# A minibinder on the helical face of an HNH domain

The target is an HNH Cas9-type domain-containing protein from Gammaproteobacteria. The surface covered by the 90-residue binder is formed mainly by helices, with aromatic and aliphatic side chains lying among polar and acidic ones.

Target sequence: MAKDTPSMAKNKIKRCLWAIYDQHPKKSEVDSLWTYFESKCAYCGVEIERSSRTGHVDHLIPSAEGGSNSIHNHVLACARCNGDEKREEDWLTFLSKKSGKSSIFEQRRSNIEEWLSLMPPNGTNTALKSEVEKVVDKALKDFDSAVAQVRSLINVNDRG

Starting binder: NKERKREIRKFFREILRELQKEYEKVKNDEELLKEFYKALYEAFEEFKKKVNNPKVRKVVDKFIKKLKKGKPSFAEIKAYILIILRKLVQ

All structures and binding effects described here are computed, and none has been measured. Each step makes one or more edits to the best design so far and is compared with it.

## Helix 4 along the target's Thr35 and Tyr36

The first step puts tyrosine in place of the binder's Glu76, which lies in helix 4, resting on the target's Thr35 and hydrogen-bonding to it. Predicted affinity falls sharply. No reliable bound arrangement emerges, perhaps because the rigid ring is too bulky here.

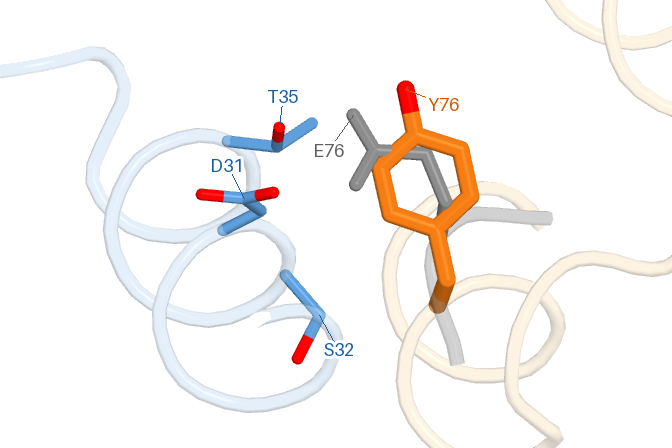
Tyrosine in place of Glu76 near the target's Asp31, Ser32 and Thr35, with the old side chain gray, the new one orange and target residues blue. The close-ups each come from a single predicted structure, whose polar contacts are dashed; the text follows the consensus of the predictions, so the two can differ.

Next come proline in place of Ala79, lysine in place of Tyr80 and lysine in place of Arg86. Ala79 sits against the target's Ser32, Thr35 and Tyr36, and Tyr80 against Thr35. Arg86 hydrogen-bonds to the target's Tyr36 backbone, forms a salt bridge with Glu38 and touches Asn111. The variant ranks far worse and has no dependable pose. Proline disrupts helices, making it a suspect, although the edits cannot be separated.

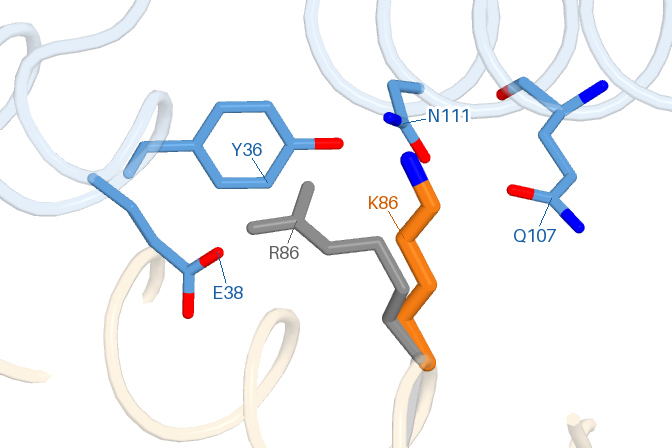
Lysine in place of Arg86, laid onto the earlier pose, with the target's Tyr36, Glu38, Gln107 and Asn111.

With asparagine in place of Leu82, the edit falls on a helix 4 residue nestled against the target's Tyr36 and Leu118. This is predicted to impair binding severely, and the binder's placement becomes uncertain. A polar amide probably gives up water here without finding hydrogen-bond partners in return.

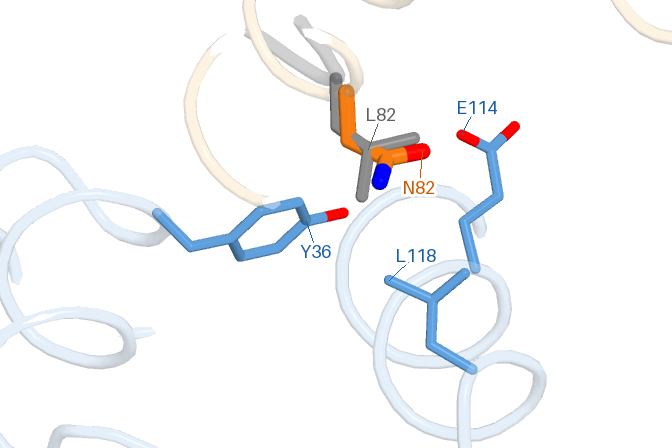
Asparagine in place of Leu82, beside the target's Tyr36, Glu114 and Leu118.

The following step has tyrosine in place of Ser73, leucine in place of Ala79 and aspartate in place of Leu85. Ser73, in the loop before helix 4, grazes the target's Ser28; Ala79 meets Ser32, Thr35 and Tyr36; Leu85 just reaches Glu114. The design comes out far behind in the prediction, with no convincing pose. Crowding at 79 or repulsion between aspartate and the target's Glu114 could each contribute.

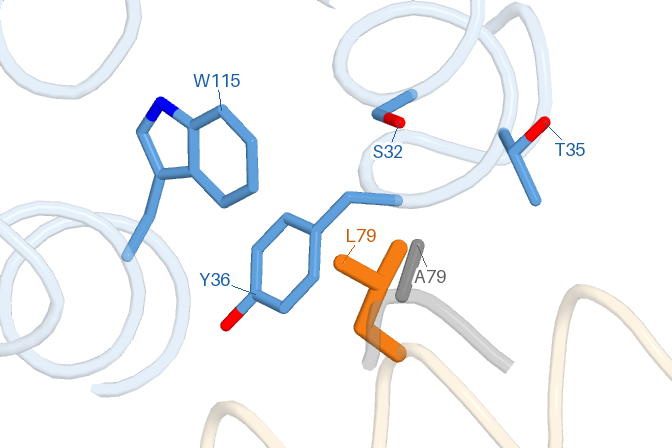
Leucine in place of Ala79, among the target's Ser32, Thr35, Tyr36 and Trp115.

Another step combines leucine in place of the binder's Phe36, leucine in place of Glu76 and arginine in place of Leu85. Phe36, in helix 2, has no lasting target contact, while Glu76 hydrogen-bonds to the target's Thr35 and Leu85 brushes Glu114. Predicted affinity rises, and this becomes the best design so far.

Leu76 lies against the target's Ser32 and Thr35, Arg85 forms a salt bridge with Glu114, and the binder's Leu36 stays off the interface. Ser73 now rests on the target's Ser28, and Lys78 hydrogen-bonds to His72 and the Leu118 backbone, while Ala79 loses the target's Thr35 and Arg86 loses Asn111. Nonpolar packing and charge pairing are both plausible causes, though neither is isolated.

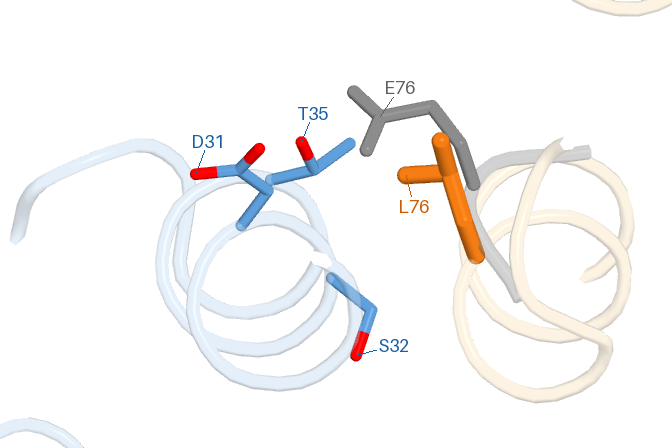
Leucine in place of Glu76, next to the target's Asp31, Ser32 and Thr35.

Alanine in place of Ile83 shortens a helix 4 side chain that covers the target's Thr35 and Tyr36. The result ranks much worse, and no pose is trustworthy. Lost packing may matter in this particular design, which need not mean that the position always requires bulk.

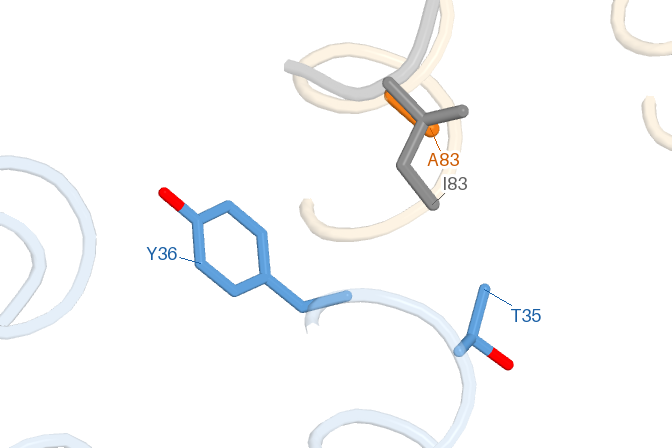
Alanine in place of Ile83, facing the target's Thr35 and Tyr36.

## The loop before helix 4

Valine in place of Ser73 changes the binder residue resting on the target's Ser28. It is predicted to bind far worse, without a settled pose. A serine hydroxyl can cap the start of a helix and valine cannot, which may be part of the reason.

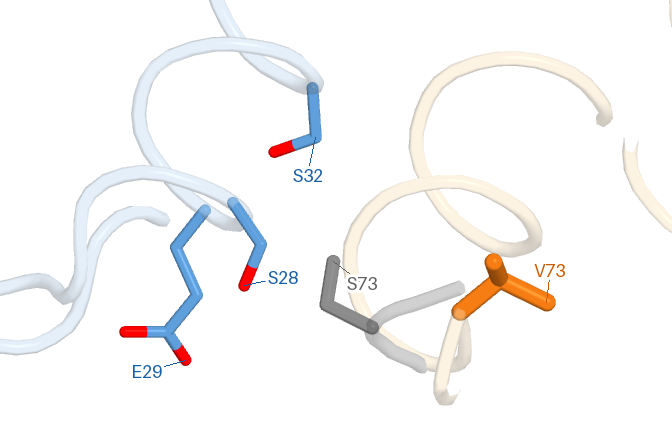
Valine in place of Ser73, laid onto the earlier pose, with the target's Ser28, Glu29 and Ser32.

Threonine in place of Ser73, at the same contact with the target's Ser28, comes with lysine in place of Glu7 and arginine in place of Lys49. These two, in helices 1 and 2, make no steady target contact. Predicted affinity drops steeply. Thr73 only skims the target's Ser28, Ala79 loses Trp115, and Leu82 loses Glu114, while Lys7 and Arg49 remain out of contact. These shifts do not reveal which edit is responsible.

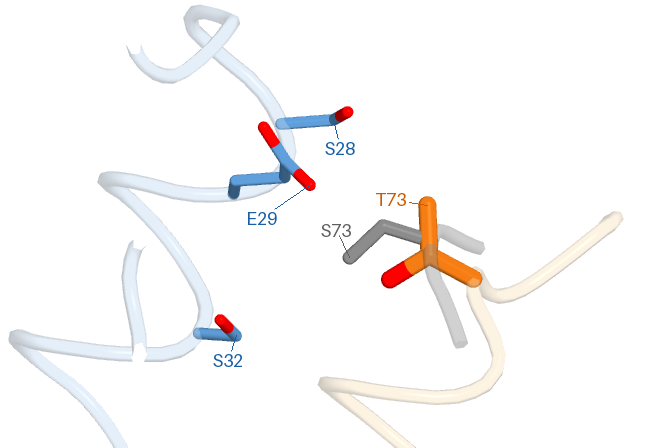
Threonine in place of Ser73, near the target's Ser28, Glu29 and Ser32.

## Around the target's Trp115

Tyrosine in place of Ala79 puts a ring where a methyl group meets the target's Tyr36 and Trp115. The variant falls far behind in the prediction and lacks a credible pose. The helix probably lies too close to the target here to admit a large side chain.

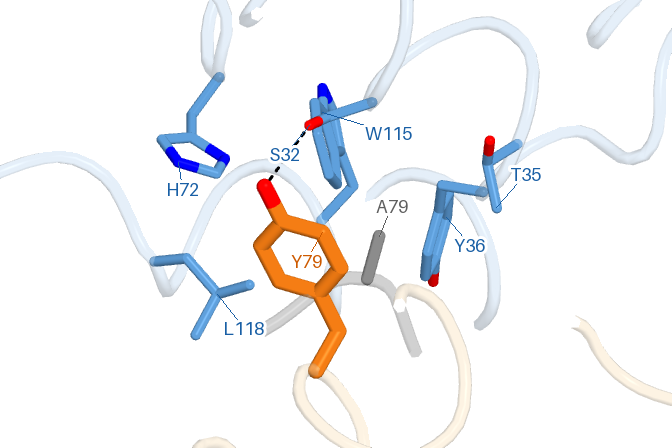
Tyrosine in place of Ala79, with the target's Ser32, Thr35, Tyr36, His72, Trp115 and Leu118.

One turn earlier, leucine in place of Ala75 enlarges a residue that only just reaches the target's Ser32, Ile71, His72 and Trp115. This is predicted to improve binding and is carried forward. Leu75 fits against the target's Glu29, Ser32, His72 and Trp115, apparently filling space that alanine leaves empty. Arg86 regains the target's Asn111, now with a hydrogen bond, although Ser73's packing and Lys78's hydrogen bonds disappear.

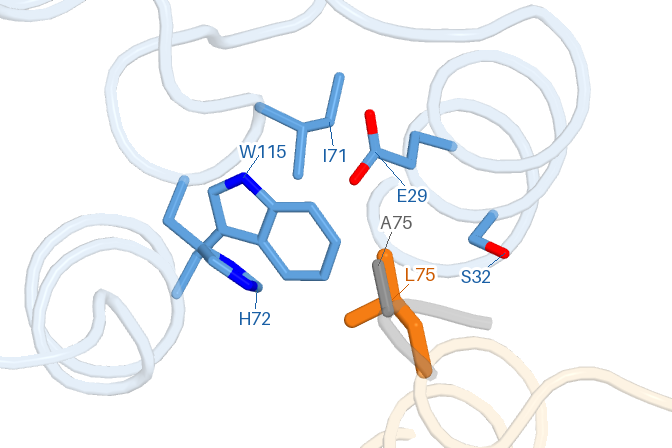
Leucine in place of Ala75, among the target's Glu29, Ser32, Ile71, His72 and Trp115.

## The acidic edge at the target's Glu38 and Glu114

Further along helix 4 come leucine in place of Ile83, leucine in place of Arg86 and tyrosine in place of Lys87. Ile83 touches the target's Thr35, Tyr36 and Glu38. Both basic residues form salt bridges with Glu38, and Arg86 also hydrogen-bonds to Tyr36 and Asn111. The design ranks far worse, its pose unresolved. Removing the positive partners of the target's Glu38 is a likely cause.

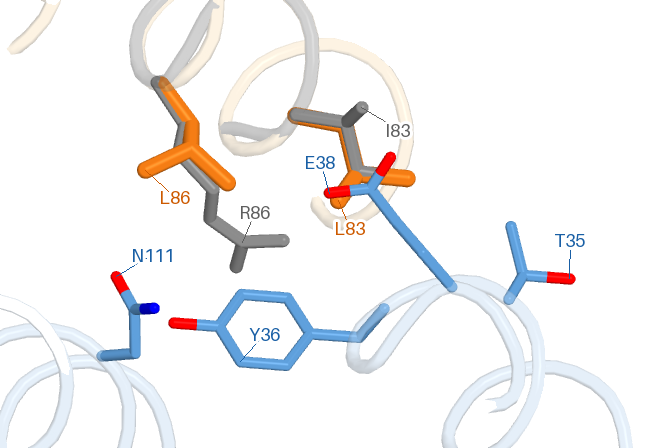
Leucines in place of Ile83 and Arg86, laid onto the earlier pose, with the target's Thr35, Tyr36, Glu38 and Asn111.

The next step has glutamine in place of Leu75, isoleucine in place of Arg85 and methionine in place of Gln90. Leu75 lies against the target's Glu29, Ser32, His72 and Trp115, Arg85 pairs with Glu114, and the terminal Gln90 grazes Gln107. Predicted affinity falls a long way.

Gln75 keeps only the target's His72, adding a hydrogen bond to it. Ile85 makes no stable contact, Met90 still grazes the target's Gln107, and Leu82 leaves Glu114. The binder's Arg9 takes up a salt bridge with that glutamate, but the new polar contacts seem not to repay the losses.

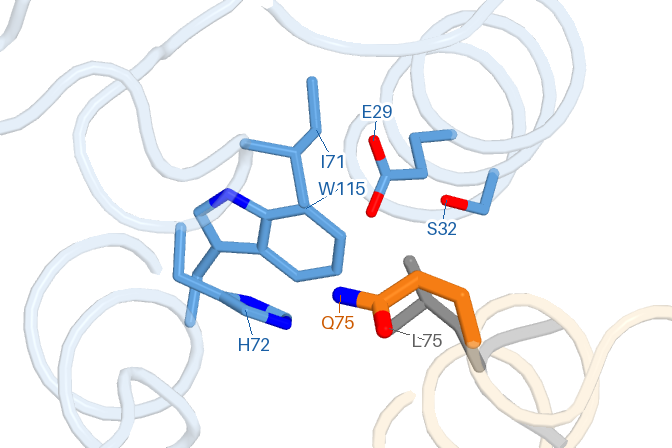
Glutamine in place of Leu75, with the target's Glu29, Ser32, Ile71, His72 and Trp115.

## Helix 4 and the scaffold behind it

Alanine in place of Arg17 alters a helix 1 residue with no persistent target contact. The ranking is essentially unchanged, and the edit is not kept. Ala17 is likewise out of contact, consistent with a position that contributes little to recognition.

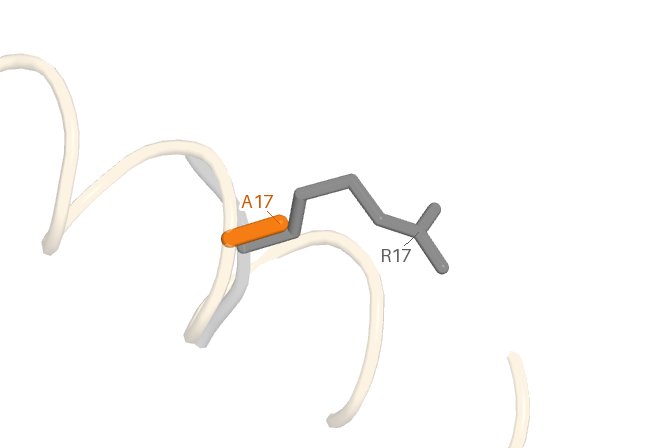
Alanine in place of Arg17, with no target residue close enough to draw.

Back on helix 4 are threonine in place of Leu75, tyrosine in place of Leu82 and histidine in place of Ile83. Leu75 meets the target's Glu29, Ser32, His72 and Trp115; Leu82 meets Tyr36 and Glu114; Ile83 meets Thr35, Tyr36 and Glu38. The variant is predicted to bind much worse, and no firm pose is found. Every edit adds polarity and changes shape, so the cause may be shared.

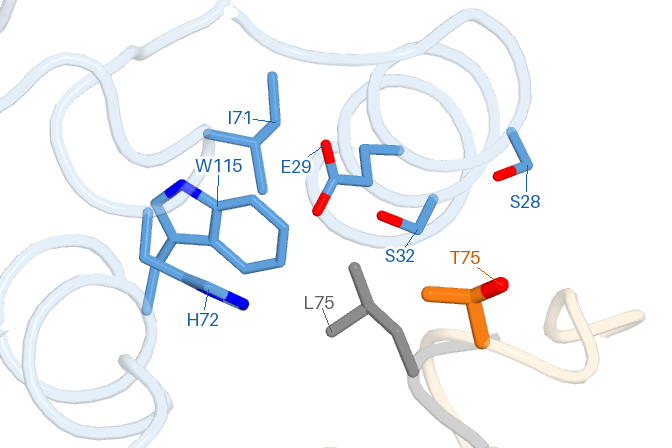
Threonine in place of Leu75, with the target's Ser28, Glu29, Ser32, Ile71, His72 and Trp115.

Alanine in place of Leu76, alanine in place of Leu82 and valine in place of Ile83 trim the side chains that together cover the target's Ser32, Thr35, Tyr36, Glu38 and Glu114. Predicted affinity holds about level, so the best design so far stays.

Ala76 barely reaches the target's Ser32, Ala82 retains Tyr36, and Val83 retains Tyr36 and Glu38. Leu75 trades the target's His72 for Met119, Lys78 again hydrogen-bonds to the Leu118 backbone, and Arg86 loses Asn111. Smaller nonpolar residues seem tolerable, suggesting that asparagine's problem at 82 is polarity more than size.

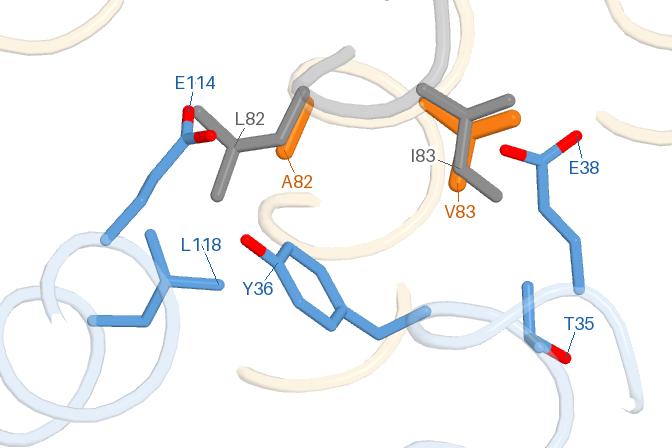
Valine in place of Ile83 and alanine in place of Leu82, with the target's Thr35, Tyr36, Glu38, Glu114 and Leu118.

Serine in place of Asn53, threonine in place of Ser73 and alanine in place of Ile83 follow. Asn53 is a loop residue without steady target contact, Ser73 now brushes the target's Ser32, and Ile83 covers Thr35, Tyr36 and Glu38. The design comes out ahead in the prediction, and all three edits are kept.

Ser53 stays out of contact, Thr73 skims the target's Ser28 and Ser32, and Ala83 touches only Glu38. Ala79 gains the target's Ser32 and Thr35, and the Leu76 backbone hydrogen-bonds to Ser32, as if the helix sits closer. Both Thr73 and Ala83 appear in earlier variants that rank far worse, so their effects seem to depend on context, possibly including Leu75.

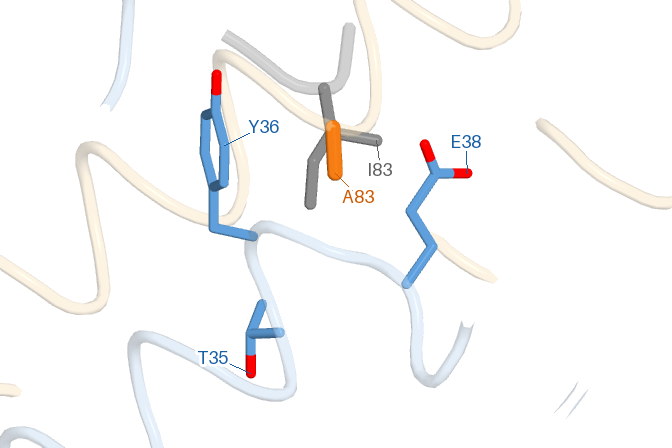
Alanine in place of Ile83, with the target's Thr35, Tyr36 and Glu38.

Then come phenylalanine in place of Leu75, glutamate in place of Tyr80 and glutamine in place of Arg86. Leu75 contacts the target's Glu29, Ser32, His72 and Trp115, Tyr80 contacts Thr35, and Arg86 links Tyr36, Glu38 and Asn111. The combination is predicted to impair binding greatly, leaving the pose in doubt. The ring may crowd its site, and the other edits make the binder more negative beside an acidic surface.

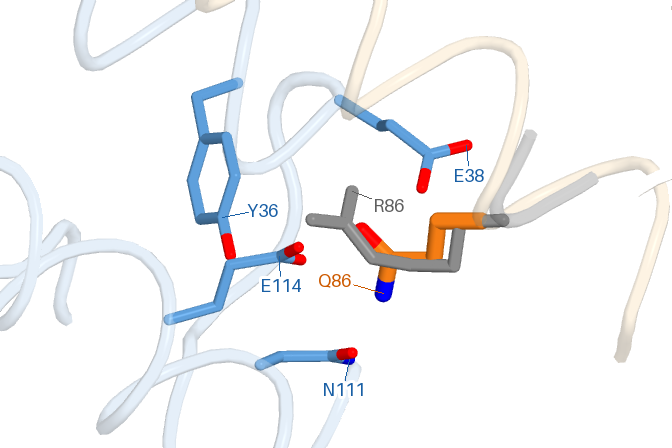
Glutamine in place of Arg86, laid onto the earlier pose, with the target's Tyr36, Glu38, Asn111 and Glu114.

In the binder's helices 2 and 3, alanine in place of Glu31, arginine in place of Lys49 and aspartate in place of Lys66 change residues with no regular target contact. The design ranks about the same and is not adopted. The new side chains also stay off the interface, which probably explains the indifference.

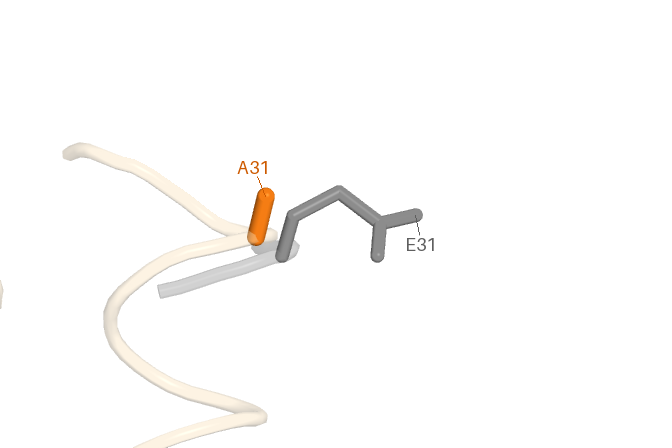
Alanine in place of the binder's Glu31, with no target residue near enough to show.

## The interface as a whole

The best design overall carries Leu36, Ser53, Thr73, Leu75, Leu76, Ala83 and Arg85. It ranks far better than the start, and its interface is predicted with confidence.

Final binder: NKERKREIRKFFREILRELQKEYEKVKNDEELLKELYKALYEAFEEFKKKVNSPKVRKVVDKFIKKLKKGKPTFLLIKAYILAIRRKLVQ

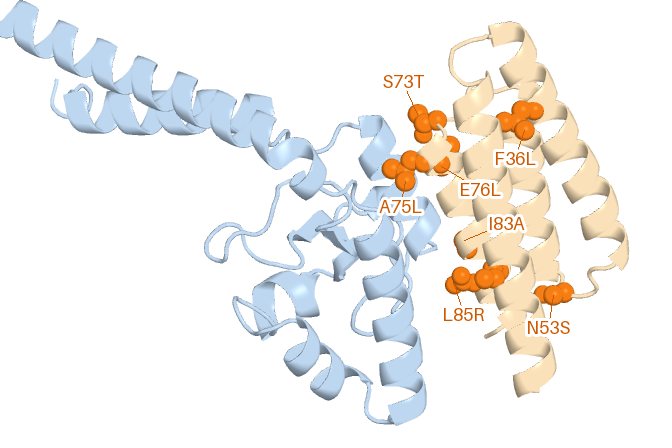
The final complex, with the target pale blue, the binder pale orange and side chains that differ from the start as orange spheres.

The predictions favor a helix 4 with a nonpolar face and a positively charged end. Leucine at 75, beside the target's His72 and Trp115, is the only improvement traced to a single edit. Position 79 appears to need a small residue. Positions 76 and 82 suit leucine or alanine, against the target's Ser32 and Tyr36 respectively, while Tyr80 rests on Thr35. Position 83 takes an aliphatic residue whose preferred size depends on the surrounding design.

At the charged end, the favored arrangement pairs Arg85 with the target's Glu114, and Arg86 and Lys87 with Glu38. Arg86 also hydrogen-bonds to the target's Tyr36 and Asn111, and every variant replacing it ranks far worse, though always with other edits present. The predictions argue against tyrosine at 76 or 79, asparagine at 82, valine at 73, and stripping positive charge from the residues that face the target's glutamates.